Student: What surface of the target does the binder cover?

Tutor: A mostly helical face, with a short strand and loops, that mixes hydrophobic and charged side chains. The target is a DNA polymerase beta domain region from Thermoproteaceae. Nothing here is measured: structures and effects on binding are all computed.

Student: The target sequence is: MEISVGGTYRVSLDALKGFPWDRYVRFAFLFGSATSGGSAGDLDIAISDVGLEALGELLAELAKRLSLLEDYIDLLIVNERTPCPLVLEALRGVPLYVADWDEVYRYFNICQDQQIDSRKLALLETALESIWRG

The starting design, an 87-residue minibinder with two helices, is: MSLKLRIKKKKQIRKIAKDMLQAYYLQMRIKNLQFQLAHPDIYGEKNYKKMKPVAERLIKEYRERVEELNKNIDKGFKELEEIHKAN

Computed backbone of the complex, before any changes:
């Protein structure tokens, strides 16, 4: 599959999957408009949290191997501070590399549970109280 | 109903509600994992092969946890009936 980036560049999904992600990250996911329509302004990739030096090396090498300018690659760092809507969107994307699926599921499950707000607990308590009021 | 009985009733209701919500979270996780297992085309052969044993293990673990929660919920309802009878 070919992805159109910035209207000018074409990127192979096979080339993305063939990139040596394991040298840089514990996981990488392709997400955003590239996954829904095969066309994107920027290539959106979510990765596990890494140090700034490793991040710079990753971006430079990825741009080189894809024949893209670095400006067309948007790396989303996934950590405990990343907003859950972004985590859920990213981890529903196409897996490019995953070292440990337990780690990925941990991030996803924490964020999915947070979408079930605490008002549901209060509503359940109220419903149960109405059944068992003496 | 005495103040002690009202407090006891309220604590038991809250415990049941928490257990029910926890079971719901786990069932949603099971549903998501089952969807992934049913769609190997999304993940590709290599990723699916690595993902499958993890997903299957988690489904089994979550099902066992849901069963335990359901037992505790049943006990909770029976205890509520006993509190109600004590009036």
């Amino acid at each position: 599959m070919e992805i159109s980036v910035g209207g000018t560049y074409r990127v192979s999904l096979d080339a993305l999957k063939g990139f040596p992600w394991d040298r840089y990250v514990r996981f990488a996911f392709l997400f955003g408009s590239a996954t829904s329509g095969g066309s994107a302004g920027d290539l959106d990739i979510a990765i596990s949290d890494v140090g700034l030096e490793a991040l710079g090396e990753l971006l430079a090498e990825l741009a080189k191997r894809l024949s893209l300018l670095e400006d067309y690659i948007d790396l989303l760092i996934v950590n405990e501070r990343t907003p859950c809507p972004l985590v859920l969107e990213a981890l529903r994307g196409v897996p490019l590399y995953v070292a440990d699926w337990d780690e990925v599921y941990r991030y996803f499950n924490i964020c999915q549970d947070q979408q079930i707000d605490s008002r549901k607990l209060a509503l359940l308590e109220t419903a149960l109280e109405s059944i068992w009021r003496g | 109903m005495s103040l002690k009985l009202r407090i006891k009733k309220k604590k038991q209701i809250r415990k049941i509600a928490k257990d029910m919500l926890q079971a719901y979270y786990l069932q949603m996780r099971i549903k998501n994992l089952q969807f992934q297992l049913a769609h190997p085309d999304i993940y590709g052969e290599k990723n699916y092969k690595k993902m499958k044993p993890v997903a299957e293990r988690l489904i089994k673990e979550y099902r066992e946890r849901v069963e335990e929660l359901n037992k505790n919920i049943d006990k909770g309802f029976k205890e509520l009936e006993e509190i109600h009878k004590a009036n």

The binder's Arg14, in the first helix, lies against the target's Glu125 and forms a salt bridge with it. With Arg14Lys, would the complex be more or less stable?

Tutor: About equally stable, by prediction. Lysine only grazes Glu125, and the binder's Lys18 leaves the target's Leu121. That salt bridge seems dispensable, but the edit is not kept.

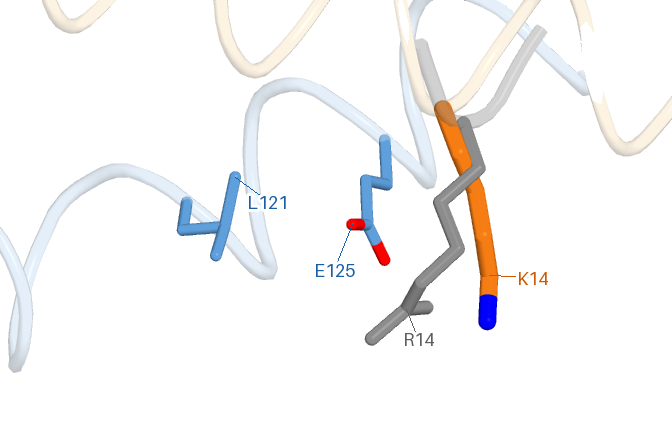
Arg14Lys beside the target's Leu121 and Glu125, with the old side chain gray, the new one orange and target residues blue. These views use one predicted model apiece and draw its polar contacts as dashes; only those that persist from model to model count as bonds in the text.

Student: Met51, in the binder's second helix, rests on the target's Trp101. Is Met51Leu a downgrade from the best design so far?

Tutor: No, essentially a lateral move in the predictions. Leucine meets the same ring, so either hydrophobic side chain appears to serve.

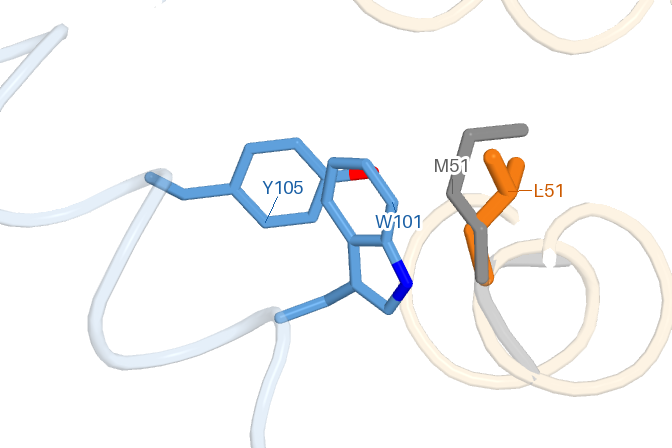
Met51Leu with the target's Trp101 and Tyr105.

Student: Tyr48, on that same helix, has no steady contact with the target. Would you expect Tyr48Arg to destabilise the complex?

Tutor: No, predicted stability stays about the same. Arginine finds no lasting partner either, which probably explains the indifference.

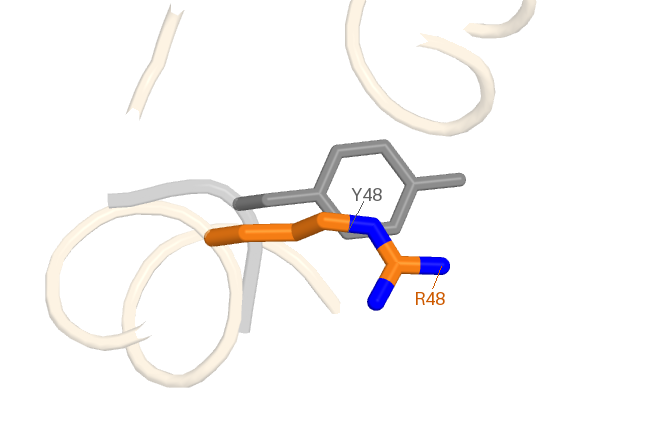
Tyr48Arg, with no target residue near enough to draw.

Student: Phe77, late in the binder's second helix, sits against the target's Leu128 and Trp132. Would Phe77Trp hurt the binder's grip?

Tutor: No, binding is expected to hold steady. The larger ring keeps both partners. The binder's Met20 gains contact with Leu128, while its Lys9 loses a hydrogen bond to the Trp132 backbone, perhaps an even trade.

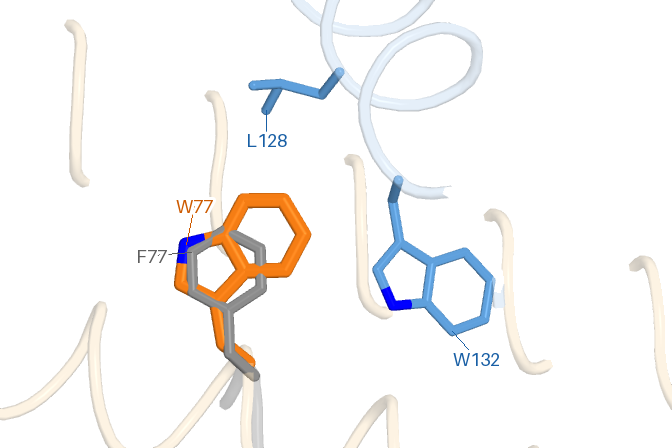
Phe77Trp with the target's Leu128 and Trp132.

Student: The binder's Leu58, in the second helix, touches the target's Tyr105. Would Leu58Val make the complex more or less stable?

Tutor: It is modelled as about equally stable. The smaller valine still reaches Tyr105. Elsewhere the binder's Leu21 meets the target's Lys120, and the binder's Tyr25 and Arg29 meet the target's Gln112, without evident benefit.

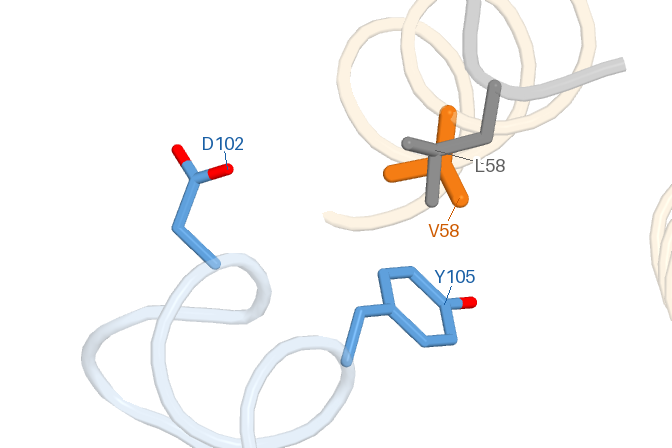
Leu58Val with the target's Asp102 and Tyr105.

Student: Lys18, in the binder's first helix, leans on the target's Leu121. Should the Lys18Leu mutant count as a downgrade?

Tutor: No, it is predicted to be a sideways step. Leucine touches Leu121 too, and the hydrocarbon stem of lysine may already supply what that contact needs.

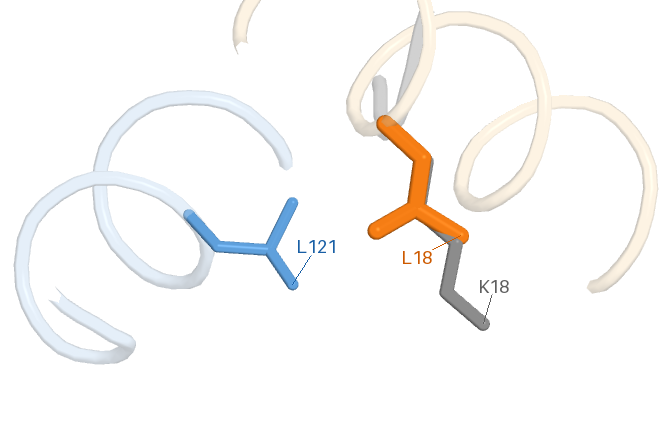
Lys18Leu with the target's Leu121.

Student: Back to the binder's Phe77, against the target's Leu128 and Trp132. Is Phe77Leu likely to destabilise the complex?

Tutor: No, computed stability is much the same. Leucine only brushes Leu128 and no longer lies against Trp132, suggesting that a ring here is not essential. The starting design remains the best design so far.

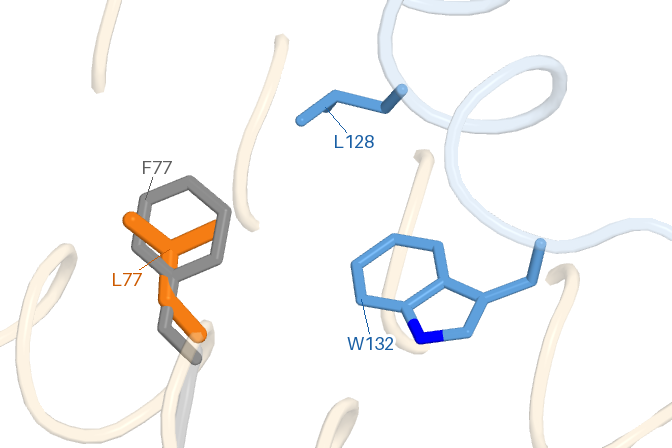
Phe77Leu with the target's Leu128 and Trp132.

Student: Tyr25, in the binder's first helix, rests on the target's Ile116. Would Tyr25Arg weaken the grip?

Tutor: No, it is predicted to improve it greatly. Arginine keeps Ile116 and also reaches the target's Asp113, while the binder's Val54 loses touch with the target's Asp102. Plausibly its long stem covers the isoleucine while its positive tip suits the acidic surface nearby. This mutant becomes the best design so far, and the next edits build on it.

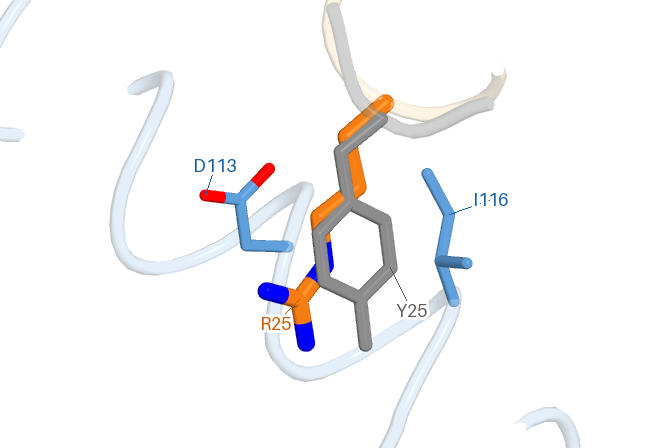
Tyr25Arg with the target's Asp113 and Ile116.

Student: One turn along the binder's helix, Met28 also touches Ile116. With Met28Lys, is the complex more or less stable?

Tutor: About equally stable, as modelled. Lysine makes only glancing contact with the target's Gln112 and Ile116, so close packing by methionine seems optional. Met28 stays.

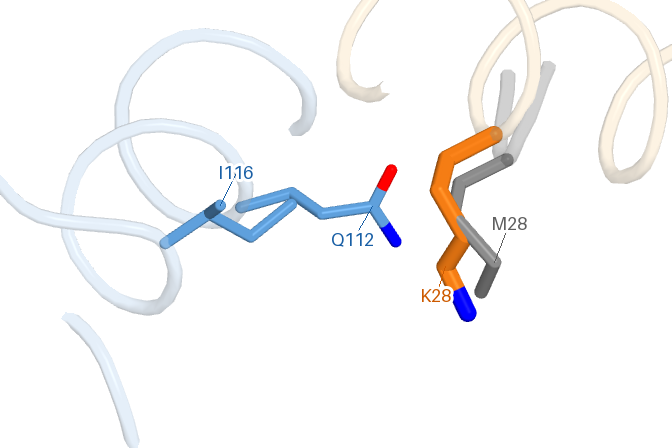
Met28Lys with the target's Gln112 and Ile116.

Student: Its neighbour Arg29 lies against the target's Asn109 and forms a salt bridge with Asp113. Is Arg29Tyr a step down from the best design so far?

Tutor: No, the prediction puts them about level. Tyrosine touches both residues and hydrogen-bonds to Asp113, though the binder's Tyr62 loses its hydrogen bond to Asn109. A neutral donor can apparently stand in for the charge.

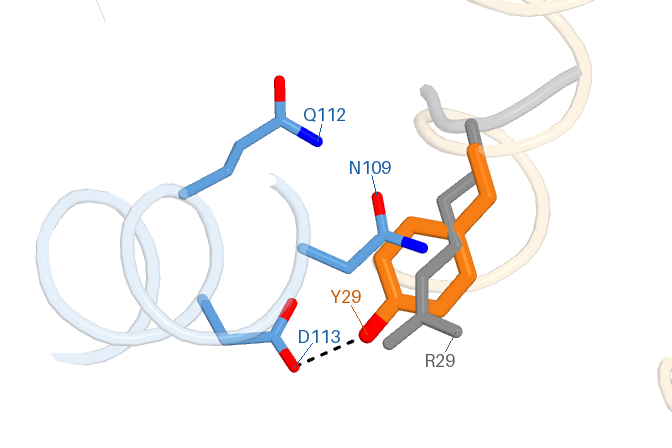
Arg29Tyr with the target's Asn109, Gln112 and Asp113.

Student: Returning to the binder's Met28, on the target's Ile116, would you expect Met28Asp to destabilise the complex?

Tutor: Yes, the complex is predicted to be destabilised. Aspartate gives up Ile116 and hydrogen-bonds to the target's Gln112, which loses its bond to the binder's Asn32. The binder's Leu21 also leaves the target's Leu121, although its Phe77 picks up contact with the target's Trp132. Since lysine is tolerated with little packing, the likelier problem is a negative charge near the target's acidic residues, or the displaced hydrogen bond.

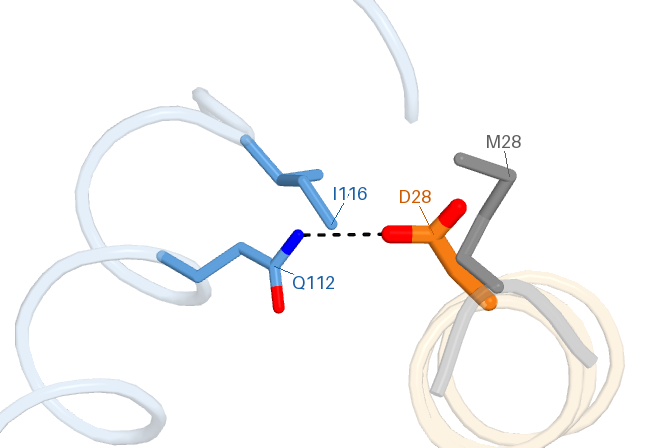
Met28Asp with the target's Gln112 and Ile116.

Student: Glu81, near the end of the binder's second helix, touches the target's Trp132. Would Glu81Leu loosen the binder's hold?

Tutor: No, predicted binding holds steady. Leucine lies against Trp132, and the binder's Phe77 gains that contact too. Extra hydrophobic surface here seems to add little.

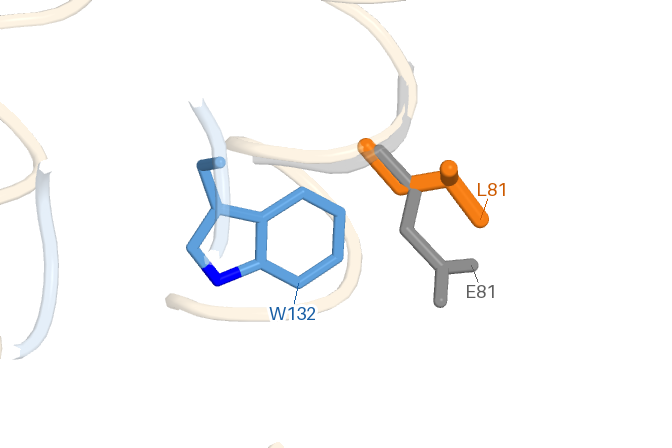
Glu81Leu with the target's Trp132.

Student: The binder still has Arg29, touching the target's Asn109 and paired with Asp113. If Arg29His goes in, is the complex more or less stable?

Tutor: About equally stable, in the computed comparison. Histidine hydrogen-bonds to the target's Asn109, Gln112 and Asp113 and nestles against the first two, while the binder's Phe77 again meets the target's Trp132. As with tyrosine, polar bonds probably make up for the salt bridge.

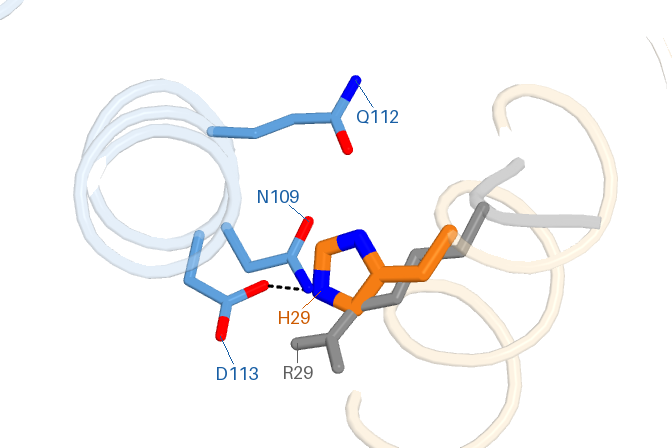
Arg29His with the target's Asn109, Gln112 and Asp113.

Student: And Arg29Leu, replacing that same partner of Asn109 and Asp113: is it a downgrade?

Tutor: Yes, a large predicted downgrade. Leucine rests only on the target's Gln112. The binder's Arg25 now touches Gln112 and hydrogen-bonds to Asn109, but its Asn32 loses the bond to Gln112, and its Ala17 and Tyr24 part from the target's Glu125 and Ile116, respectively. Arginine, tyrosine and histidine all bond to Asp113, whereas leucine cannot, which likely leaves this polar patch poorly satisfied.

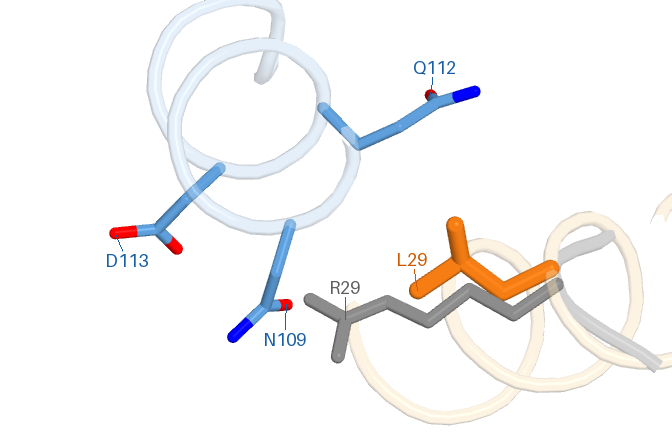
Arg29Leu with the target's Asn109, Gln112 and Asp113.

Student: Tyr43, in the loop between the binder's helices, sits on the target's Pro95 and Trp101. Would you expect Tyr43Met to destabilise the complex?

Tutor: No, the complex is predicted to be stabilised, and this mutant becomes the best design so far. Methionine keeps both partners. Far away, the binder's Met1 meets the target's Gly134, and its Lys9 hydrogen-bonds to the backbone of the target's Arg133. A flexible hydrophobic chain may fit the two rings better, but the local contacts do not explain the gain.

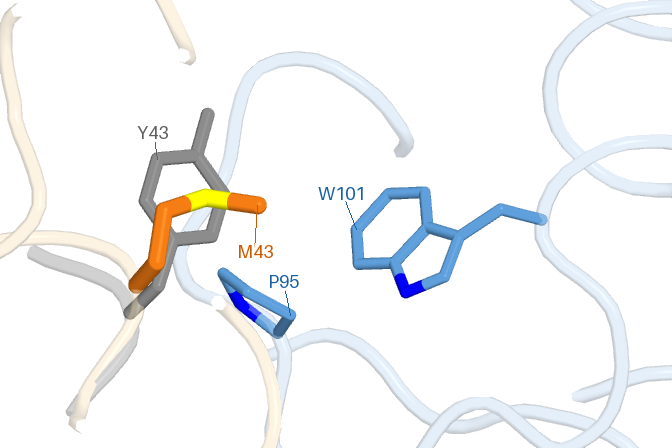
Tyr43Met with the target's Pro95 and Trp101.

Student: With that carried forward, the binder's Glu81 still touches the target's Trp132. Would Glu81Tyr hurt the grip?

Tutor: No, binding is expected to stay about level. Tyrosine keeps the Trp132 contact, while those new contacts of Met1 and Lys9 disappear. Like leucine, it offers no apparent advantage, so Glu81 stays.

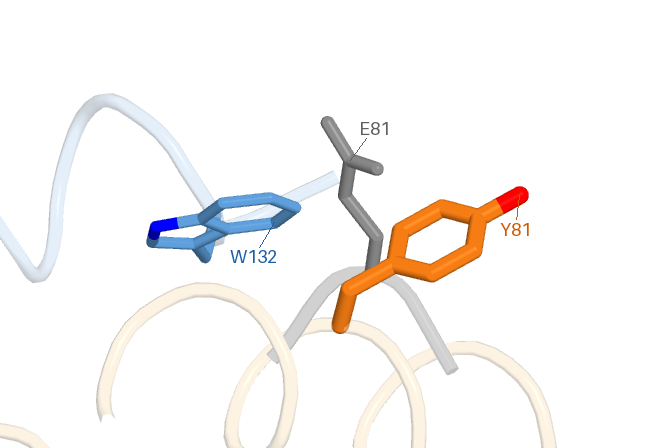
Glu81Tyr with the target's Trp132.

Student: Which design comes out best overall?

Tutor: Tyr25Arg + Tyr43Met, predicted to be far better than the start, with a confidently modelled interface. In this complex the binder's Arg25 also forms a salt bridge with the target's Asp117. Its sequence is: MSLKLRIKKKKQIRKIAKDMLQAYRLQMRIKNLQFQLAHPDIMGEKNYKKMKPVAERLIKEYRERVEELNKNIDKGFKELEEIHKAN

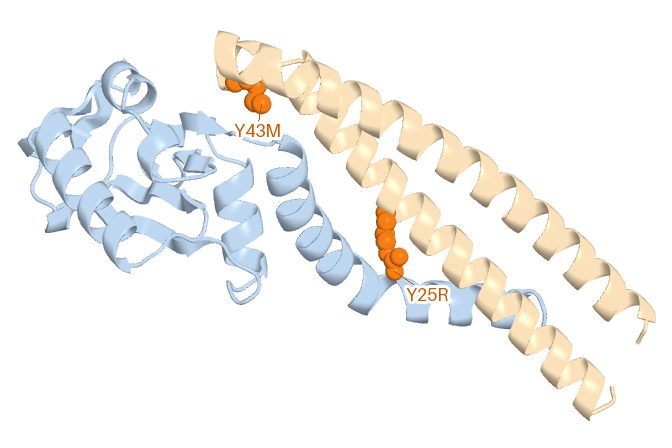
The whole final complex, with the target pale blue, the binder pale orange and the side chains of Tyr25Arg + Tyr43Met as orange spheres.

Student: So what does this target want from a binder?

Tutor: The predictions are most sensitive where the binder's first helix crosses the target's Asn109, Gln112, Asp113, Ile116 and Asp117. They favor arginine, long and positive, at binder position 25, and a side chain at 29 that can hydrogen-bond to Asp113, whether arginine, histidine or tyrosine. In the binder's loop, they favor methionine over tyrosine at 43, against the target's Pro95 and Trp101.

Hydrophobic binder residues at 51 and 58 cover the target's Trp101 and Tyr105 and tolerate the conservative edits tried. Binder positions 14, 18, 77 and 81, facing the target from Leu121 to Trp132, also accept changes without predicted gain. What the predictions warn against is a mismatch with the polar, acidic centre: a negative side chain such as aspartate at binder position 28, or a purely hydrophobic one such as leucine at 29.